# Mutational analysis of a minibinder against a Fonsecaea EthD domain-containing protein

The target is an EthD domain-containing protein from Fonsecaea.

Target sequence: MAQQHAVKLILFFKRKPGISPVEFEDYYEKNHVPLIEQLFPSCIQRYTRNYIQQESAIEGRAGGSDEAFSDVMTEVWFETEADFADFQHRLADPAIQGPLFADEANFIDRSTIKFYVVREKSSQYKG

Starting binder sequence: MSEEERRKRKHEEVIRVLEEGGVDKESFEILIEFYGDDNEKLAEMVEITFGPKVKNQLAEIKRILLQ

Predicted starting complex, target first:
Amino acid sequence: MAQQHAVKLILFFKRKPGISPVEFEDYYEKNHVPLIEQLFPSCIQRYTRNYIQQESAIEGRAGGSDEAFSDVMTEVWFETEADFADFQHRLADPAIQGPLFADEANFIDRSTIKFYVVREKSSQYKG
Amino acid sequence: MSEEERRKRKHEEVIRVLEEGGVDKESFEILIEFYGDDNEKLAEMVEITFGPKVKNQLAEIKRILLQ
């Protein structure tokens, strides 16, 4: 069954210089994810992190992710426009911005953050 | 010494303690941009932001900021 949502964001960013992909994933999952849940307690429908493997080779296609432009692709879904508006209000609040941006600097090269509002389309296969 | 100079020296001392816990000075400098004129608030935000990571240093950080 297709998931219903009003808004979806995707984010890409690289780990900060000097940390490994393992350290990046560990920090994100153990420290940043709980902080996000604390800072945005009721507006996020679903939150996923997709860690991009250093080399992503797929047989039959040249040039995989030899030099990945990002270390992760993060997805955030919002069930309603009101939930997304709440998220944006919180992002503009200095009491939220301080902790959020400071924690990002512990593991993210903040100059590399890209975000996009997307329209998700899906096909169902196998079952 | 001026109050501003004393406050900045406290911030520099906190940076060293935070780095022992694995928090980069850049991260704390961001908190300073938001709360640097209010060390009581800054101490609160350090605990909220980095508390689990720096739990062994937190008492010292609070002492430095609030003295």

All structures and outcomes described here are computed, so each verdict reflects a predicted interface and not a measured affinity.

## 1. Ser27 to Ala and Ile48 to Leu

Mutating binder Ser27 to Ala and Ile48 to Leu greatly improves predicted binding over the starting design. In helix 2, Ser27 hydrogen-bonds to target Ala102 and Asn106, whereas alanine rests against target Ala105 and Asn106. In helix 3, Ile48 only grazes target Leu35 and Gln38, whereas leucine packs against target Pro99. Binder Gly22 also gains a backbone hydrogen bond to target Asn106, and binder Phe50 reaches target Asp103.

A closer nonpolar fit may outweigh the lost serine bonds, although neither mutation is tested alone. Both are carried forward, and this variant becomes the reference, the best design so far, against which the next is judged.

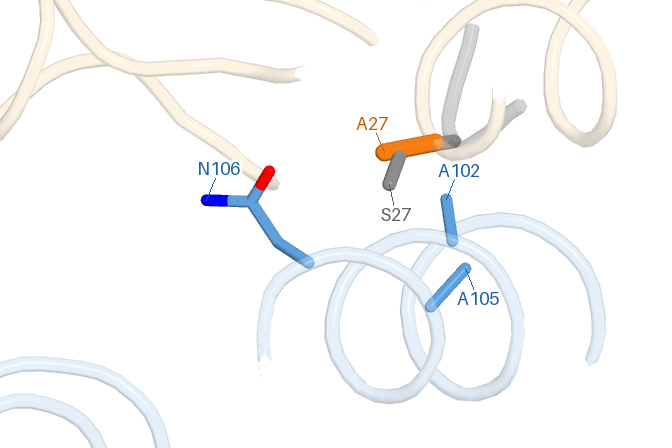
Ser27 to Ala, with the old side chain in gray, the new one in orange, and target Ala102, Ala105 and Asn106 in blue. These views use one predicted model apiece and draw its polar contacts as dashes; some don't hold up in repeat predictions, and the text doesn't count them.

## 2. Phe34 to Ser and Phe50 to His

With binder Phe34 mutated to Ser and Phe50 to His, predicted affinity falls sharply. In the reference, Phe34 of helix 2 covers target Pro94, Gln97, Gly98 and Phe101, and Phe50 of helix 3 covers target Ala102, Asp103 and Asn106. The variant cannot be placed reliably, so its contacts are unknown. Replacing both phenyl rings with smaller, polar groups probably removes too much hydrophobic surface.

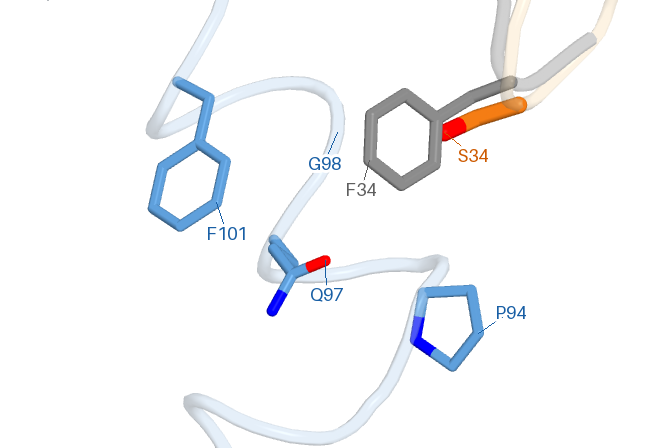
Phe34 to Ser, beside target Pro94, Gln97, Gly98 and Phe101.

## 3. Phe50 to Tyr and Lys53 to Arg

Changing Phe50 to Tyr and Lys53 to Arg, both in binder helix 3, makes the modelled interaction much weaker. Phe50 normally lies against target Ala102, Asp103 and Asn106, and Lys53 against target Tyr27. Although both mutations are conservative, no dependable binding mode emerges. The added hydroxyl or the broader guanidinium group may be hard to accommodate.

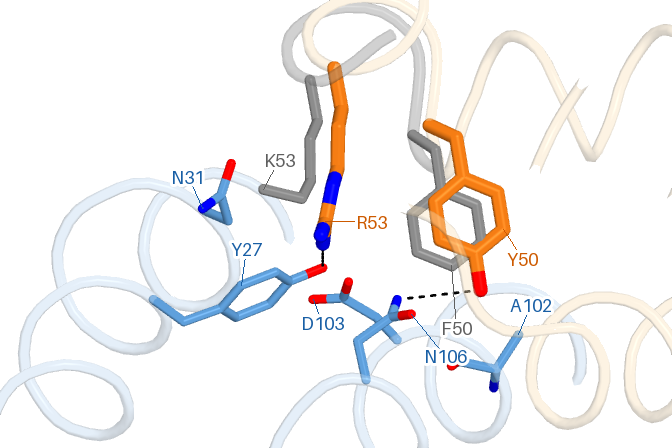
Phe50 to Tyr and Lys53 to Arg, with target Tyr27, Asn31, Ala102, Asp103 and Asn106.

## 4. Asp24 to Leu and Thr49 to Lys

The variant carrying Asp24 to Leu and Thr49 to Lys is far inferior by the score, and its placement is uncertain. Asp24, in a binder loop, forms a salt bridge with target Lys16 and a backbone hydrogen bond to target Asn106. Thr49, in binder helix 3, touches target Pro99 and Asp103. Leucine cannot keep the salt bridge, and lysine may be too long for the space threonine occupies.

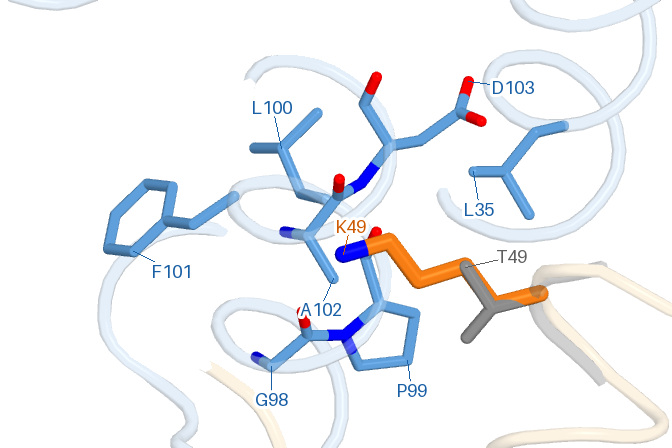
Thr49 to Lys, laid onto the reference pose near target Leu35, Pro99, Ala102 and Asp103.

## 5. Phe34 to Lys and Leu48 to Met

Predicted binding is greatly reduced when binder Phe34 becomes Lys and Leu48 becomes Met. The original residues meet neighbouring parts of one target helix, Phe34 around target Gly98 and Leu48 at target Pro99. No trustworthy complex is obtained. Two flexible side chains, one of them charged, are plausibly poor substitutes on this largely nonpolar surface.

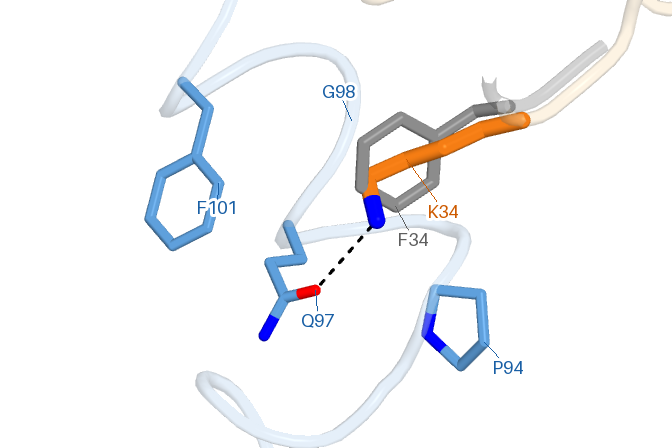
Phe34 to Lys, facing target Pro94, Gln97, Gly98 and Phe101.

## 6. Tyr35 to Gln and Thr49 to Arg

Mutating binder Tyr35 to Gln and Thr49 to Arg gives much lower predicted affinity. Tyr35, in helix 2, hydrogen-bonds to the backbone of target Pro94 and lies over target Gly98 and Pro99, while binder Thr49 also touches that last residue. The model settles on no clear arrangement for the variant, perhaps because long polar side chains cover the proline ring poorly.

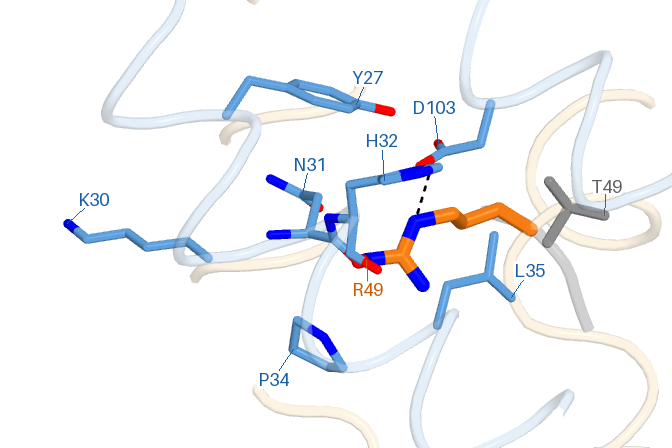
Thr49 to Arg, with target Tyr27, Asn31, Leu35 and Asp103 among the residues drawn.

## 7. Val23 to Ile and Asp24 to Glu

Two binder loop mutations, Val23 to Ile and Asp24 to Glu, weaken the modelled interaction considerably. Isoleucine packs against target Asn106, which valine only brushes, and glutamate keeps both the salt bridge to target Lys16 and the backbone bond to target Asn106. These local contacts do not explain the result. Elsewhere, binder Tyr35 gains a bond to the backbone of target Ala95, but binder Phe50 leaves target Asp103 and Asn106, suggesting that the bulkier loop shifts the binder.

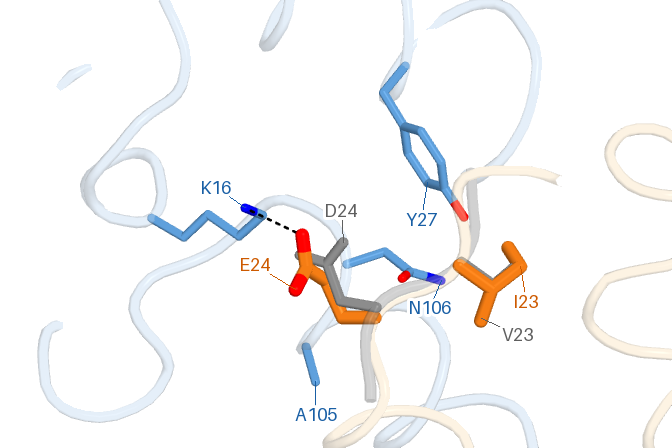
Val23 to Ile and Asp24 to Glu, near target Lys16, Tyr27, Ala105 and Asn106.

## 8. Tyr35 to Phe and Met45 to Ser

Predicted affinity falls with binder Tyr35 mutated to Phe and Met45 to Ser. Lacking the hydroxyl, Phe35 gives up the hydrogen bond to target Pro94 and packs against target Pro94 and Ala95. Ser45, in helix 3, scarcely reaches target Pro99, on which methionine rests. Binder Leu31 picks up that proline, but binder Gly22, Ala27 and Phe50 lose contacts. Either mutation could be responsible.

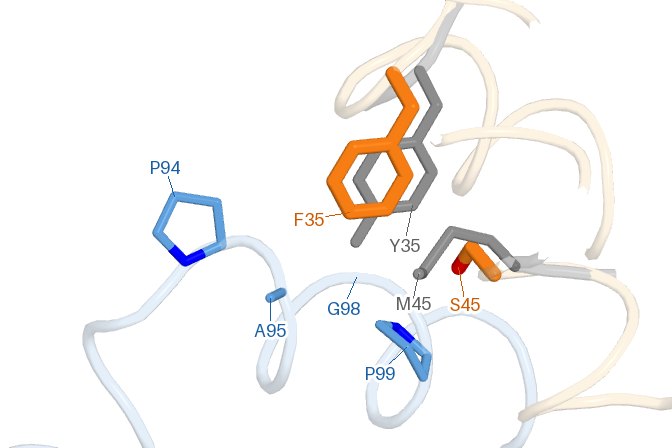
Tyr35 to Phe and Met45 to Ser, with target Pro94, Ala95, Gly98 and Pro99.

## 9. Gly22 to Thr and Leu48 to Ile

Changing binder Gly22 to Thr and Leu48 to Ile strongly reduces predicted binding. Thr22 loses the loop's glycine backbone bond to target Asn106. Ile48 leaves target Pro99 and again only skims target Leu35 and Gln38, as in the starting design. Binder Phe50 also loses part of its packing. Leucine's branching seems better suited to reaching the proline, though the loop mutation may share the blame.

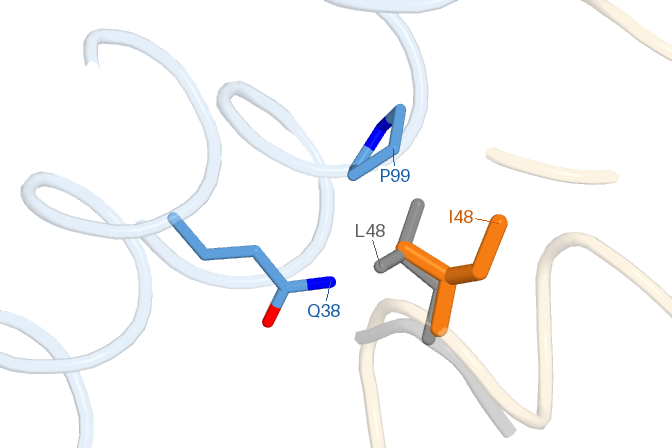
Leu48 to Ile, with target Gln38 and Pro99.

## 10. Met45 to Val and Phe50 to Thr

The modelled interaction gets far weaker when binder Met45 becomes Val and Phe50 becomes Thr. Valine preserves the contact with target Pro99, but threonine abandons target Ala102, Asp103 and Asn106 for a marginal contact with target Asn31. Binder Gly22 and Asp24 lose their backbone bonds to target Asn106. The missing ring is the likelier cause, and a new salt bridge from binder Glu26 to target Lys16 does not compensate.

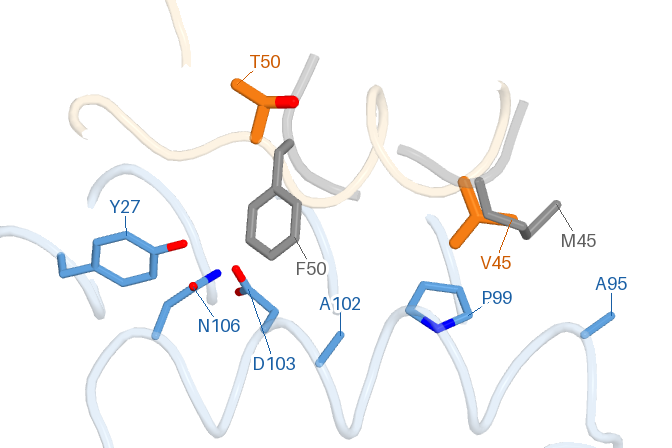
Met45 to Val and Phe50 to Thr, with target Tyr27, Ala95, Pro99, Ala102, Asp103 and Asn106.

## 11. Glu26 to Tyr and Phe50 to Leu

With binder Glu26 mutated to Tyr and Phe50 to Leu, predicted affinity is much lower. Tyr26, in helix 2, touches target Ala105 as glutamate does, whereas Leu50 retains only a faint contact with target Asn106. Despite some new contacts elsewhere, the binder loop again loses its backbone bonds to that asparagine. Hydrophobicity alone appears insufficient at position 50, where the reach of a flat ring may matter.

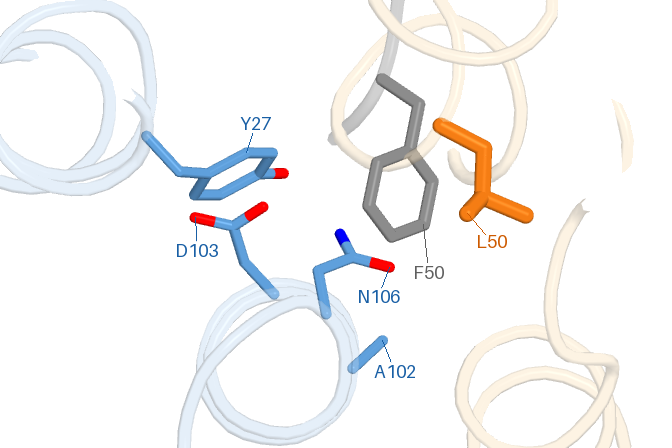
Phe50 to Leu, beside target Tyr27, Ala102, Asp103 and Asn106.

## 12. Phe34 to Tyr and Tyr35 to Phe

Mutating binder Phe34 to Tyr and Tyr35 to Phe improves predicted binding, and both mutations enter the reference. Tyr34 stays on target Pro94, Gln97 and Gly98, losing target Phe101 but gaining a hydrogen bond to the glutamine. Phe35 trades its predecessor's contacts for packing against target Pro94 and Ala95.

Variant 8 shares Phe35 and the same gains and losses elsewhere, yet is inferior by the score. The difference therefore points to the new tyrosine, the retained binder Met45, or both.

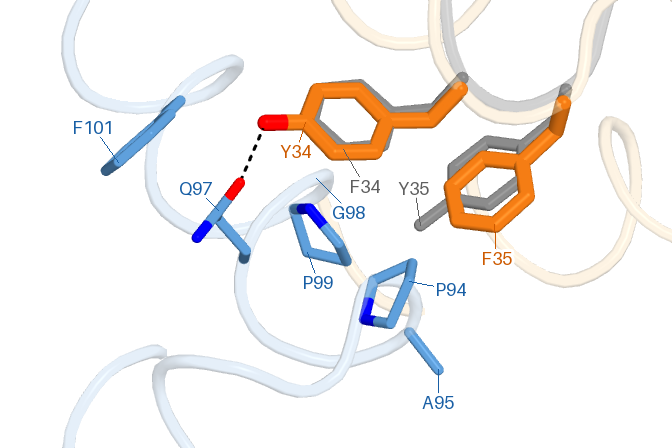
Phe34 to Tyr and Tyr35 to Phe, with target Pro94, Ala95, Gln97, Gly98, Pro99 and Phe101.

## 13. Ile30 to Met and Leu48 to Ser

Against the new reference, the variant with Ile30 to Met and Leu48 to Ser is far inferior by the score. Met30, in binder helix 2, keeps the contacts of isoleucine with target Phe101 and Ala102. Ser48 makes a backbone hydrogen bond to target Gln38 but no longer covers target Pro99. As in variant 9, losing leucine from the proline is a plausible cause.

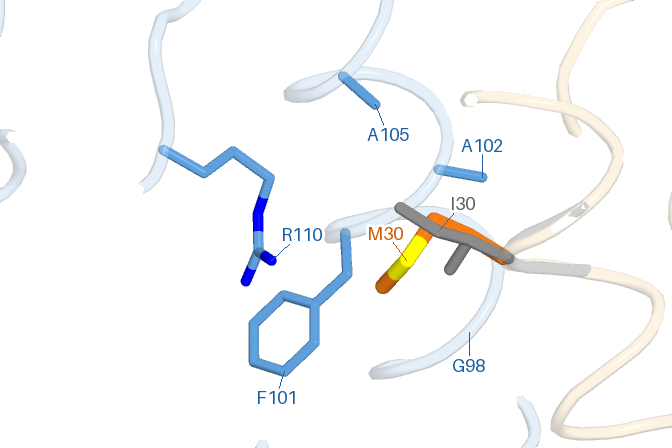
Ile30 to Met, near target Gly98, Phe101, Ala102, Ala105 and Arg110.

## 14. Leu31 to Phe and Tyr34 to Asn

Predicted affinity falls steeply when Leu31 becomes Phe and Tyr34 becomes Asn in binder helix 2. Phe31 meets target Gly98, Pro99 and Ala102, just as leucine does. Asn34 hardly reaches target Pro94, Gln97 and Gly98, and the hydrogen bond to the glutamine disappears. A polar group here probably needs a ring to position it, although crowding by Phe31 cannot be excluded.

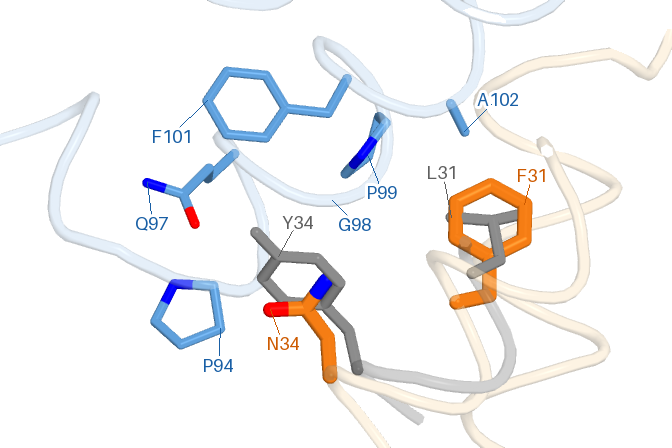
Leu31 to Phe and Tyr34 to Asn, with target Pro94, Gln97, Gly98, Pro99, Phe101 and Ala102.

## 15. Val23 to Leu and Glu26 to Phe

Changing binder Val23 to Leu and Glu26 to Phe greatly reduces predicted binding. Valine lightly touches target Asn106, but leucine has no consistent partner, and phenylalanine engages target Ala105 less than glutamate does. Among other rearrangements, binder Asp24 loses its backbone bond to target Asn106. The added hydrophobic bulk may displace the loop without finding a surface to cover.

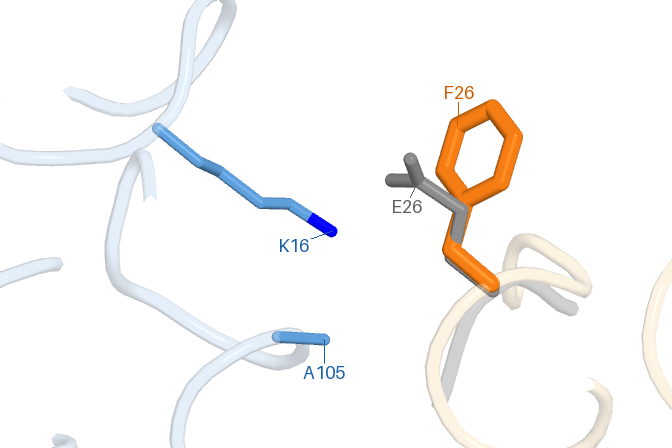
Glu26 to Phe, with target Lys16 and Ala105.

## 16. Tyr34 to Thr and Thr49 to Trp

The binder mutations Tyr34 to Thr and Thr49 to Trp leave the modelled interaction much weaker, with no reliable bound geometry. Threonine is probably too short to reproduce tyrosine's packing and its bond to target Gln97. Tryptophan, conversely, may be too large for the site that Thr49 occupies against target Pro99.

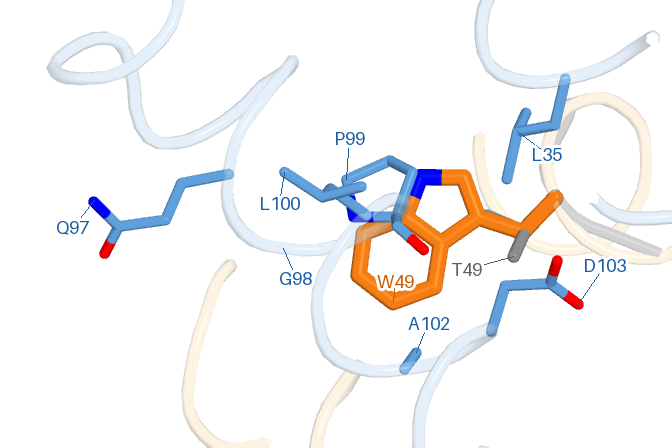
Thr49 to Trp, superimposed on the reference pose near target Leu35, Pro99, Leu100 and Asp103.

## 17. Asp24 to Thr and Lys53 to Ile

With binder Asp24 mutated to Thr and Lys53 to Ile, predicted affinity rises, and this variant becomes the reference. Thr24 gives up the salt bridge to target Lys16, but keeps the backbone bond to target Asn106 and adds a side-chain hydrogen bond to it. Ile53 retains target Tyr27 and also reaches target Asn31. Binder Gly22 and Ala27 regain their contacts with target Asn106, and binder Phe35 extends to target Pro99. Fuller engagement of Asn106 and broader packing may outweigh the lost charge pair, but the two mutations' shares are unresolved.

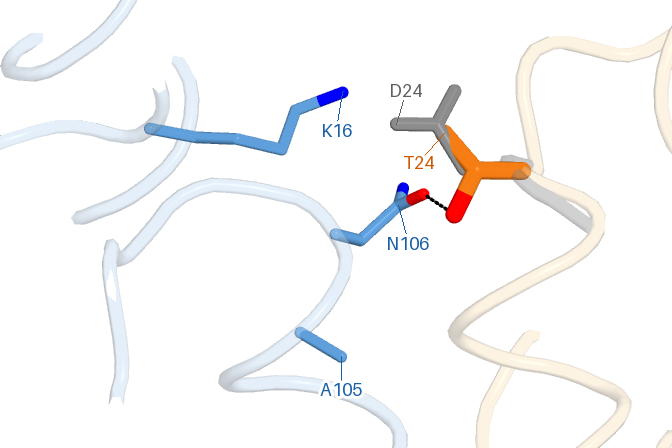
Asp24 to Thr, beside target Lys16, Ala105 and Asn106.

## 18. Leu31 to Arg and Phe50 to Leu

Predicted binding is severely reduced when binder Leu31 becomes Arg and Phe50 becomes Leu. In the reference, Leu31 sits on target Pro99 and Ala102, and Phe50 on target Ala102 and Asp103. The variant finds no convincing position. Arginine would probably bury a charge in the nonpolar centre of the interface, and Leu50 already makes little contact in variant 11.

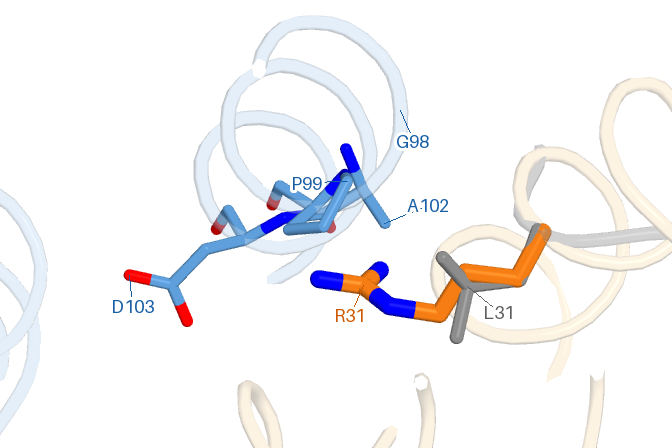
Leu31 to Arg, laid onto the reference pose with target Gly98, Pro99, Ala102 and Asp103.

## 19. Ile30 to Glu and Thr49 to Val

Mutating binder Ile30 to Glu and Thr49 to Val yields far lower predicted affinity. Glu30 still touches target Phe101 and Ala102 and adds a salt bridge to target Arg110. Val49 keeps target Pro99 and adds target Asp103. Although binder Gly22 loses its backbone bond, the contacts do not readily explain so large a fall. One possibility is that stripping water from a carboxylate beside nonpolar residues costs more than the salt bridge returns.

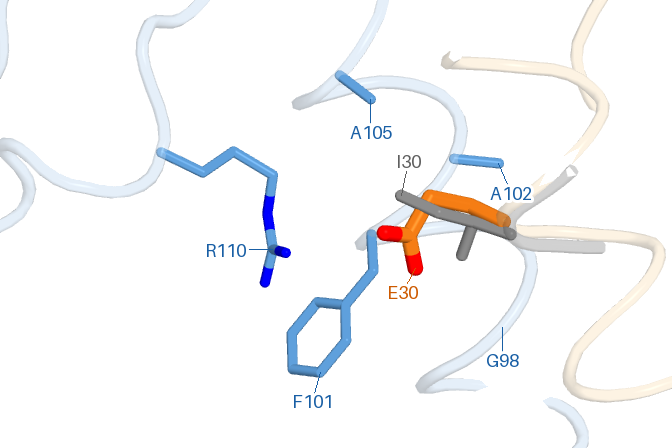
Ile30 to Glu, with target Gly98, Phe101, Ala102, Ala105 and Arg110.

## The resulting design and the target's preferences

Variant 17 is the best design overall and is far superior to the start by the score. It carries Asp24 to Thr, Ser27 to Ala, Phe34 to Tyr, Tyr35 to Phe, Ile48 to Leu and Lys53 to Ile.

Final binder sequence: MSEEERRKRKHEEVIRVLEEGGVTKEAFEILIEYFGDDNEKLAEMVELTFGPIVKNQLAEIKRILLQ

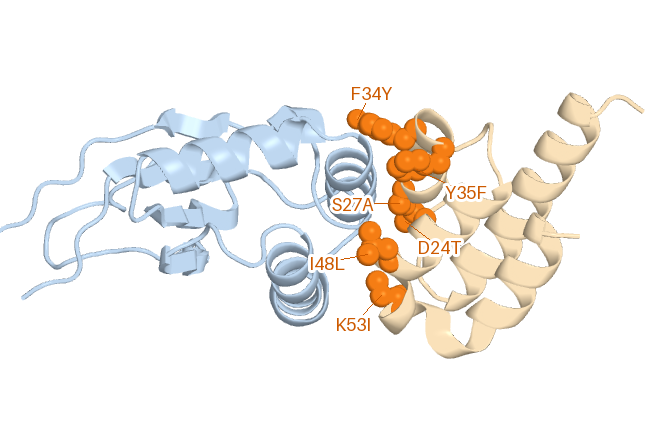
The final complex, with the target in pale blue, the binder in pale orange and side chains that differ from the start as orange spheres.

The predictions favor a mostly nonpolar face, built from two binder helices, that covers the target helix from Pro94 to Asn106. Because the mutations come in pairs, preferences at single positions remain inferences.

On binder helix 2, they favor a small Ala27, aliphatic Ile30 and Leu31 around target Ala102, and aromatic rings at positions 34 and 35, with Tyr34 bonding to target Gln97. On binder helix 3, Met45, Leu48 and a compact Thr49 surround target Pro99, Phe50 covers target Ala102 and Asp103, and Ile53 meets target Tyr27 and Asn31. In the binder loop, the small residues Gly22 and Thr24 hydrogen-bond to target Asn106, while the salt bridge to target Lys16 is dispensable.

The predictions disfavor removing the rings at binder positions 34 and 35, replacing Leu48 or Phe50, enlarging positions 22, 23, 26 or 49, and placing charge at positions 30, 31, 34 or 49, even where the target offers an opposite charge nearby.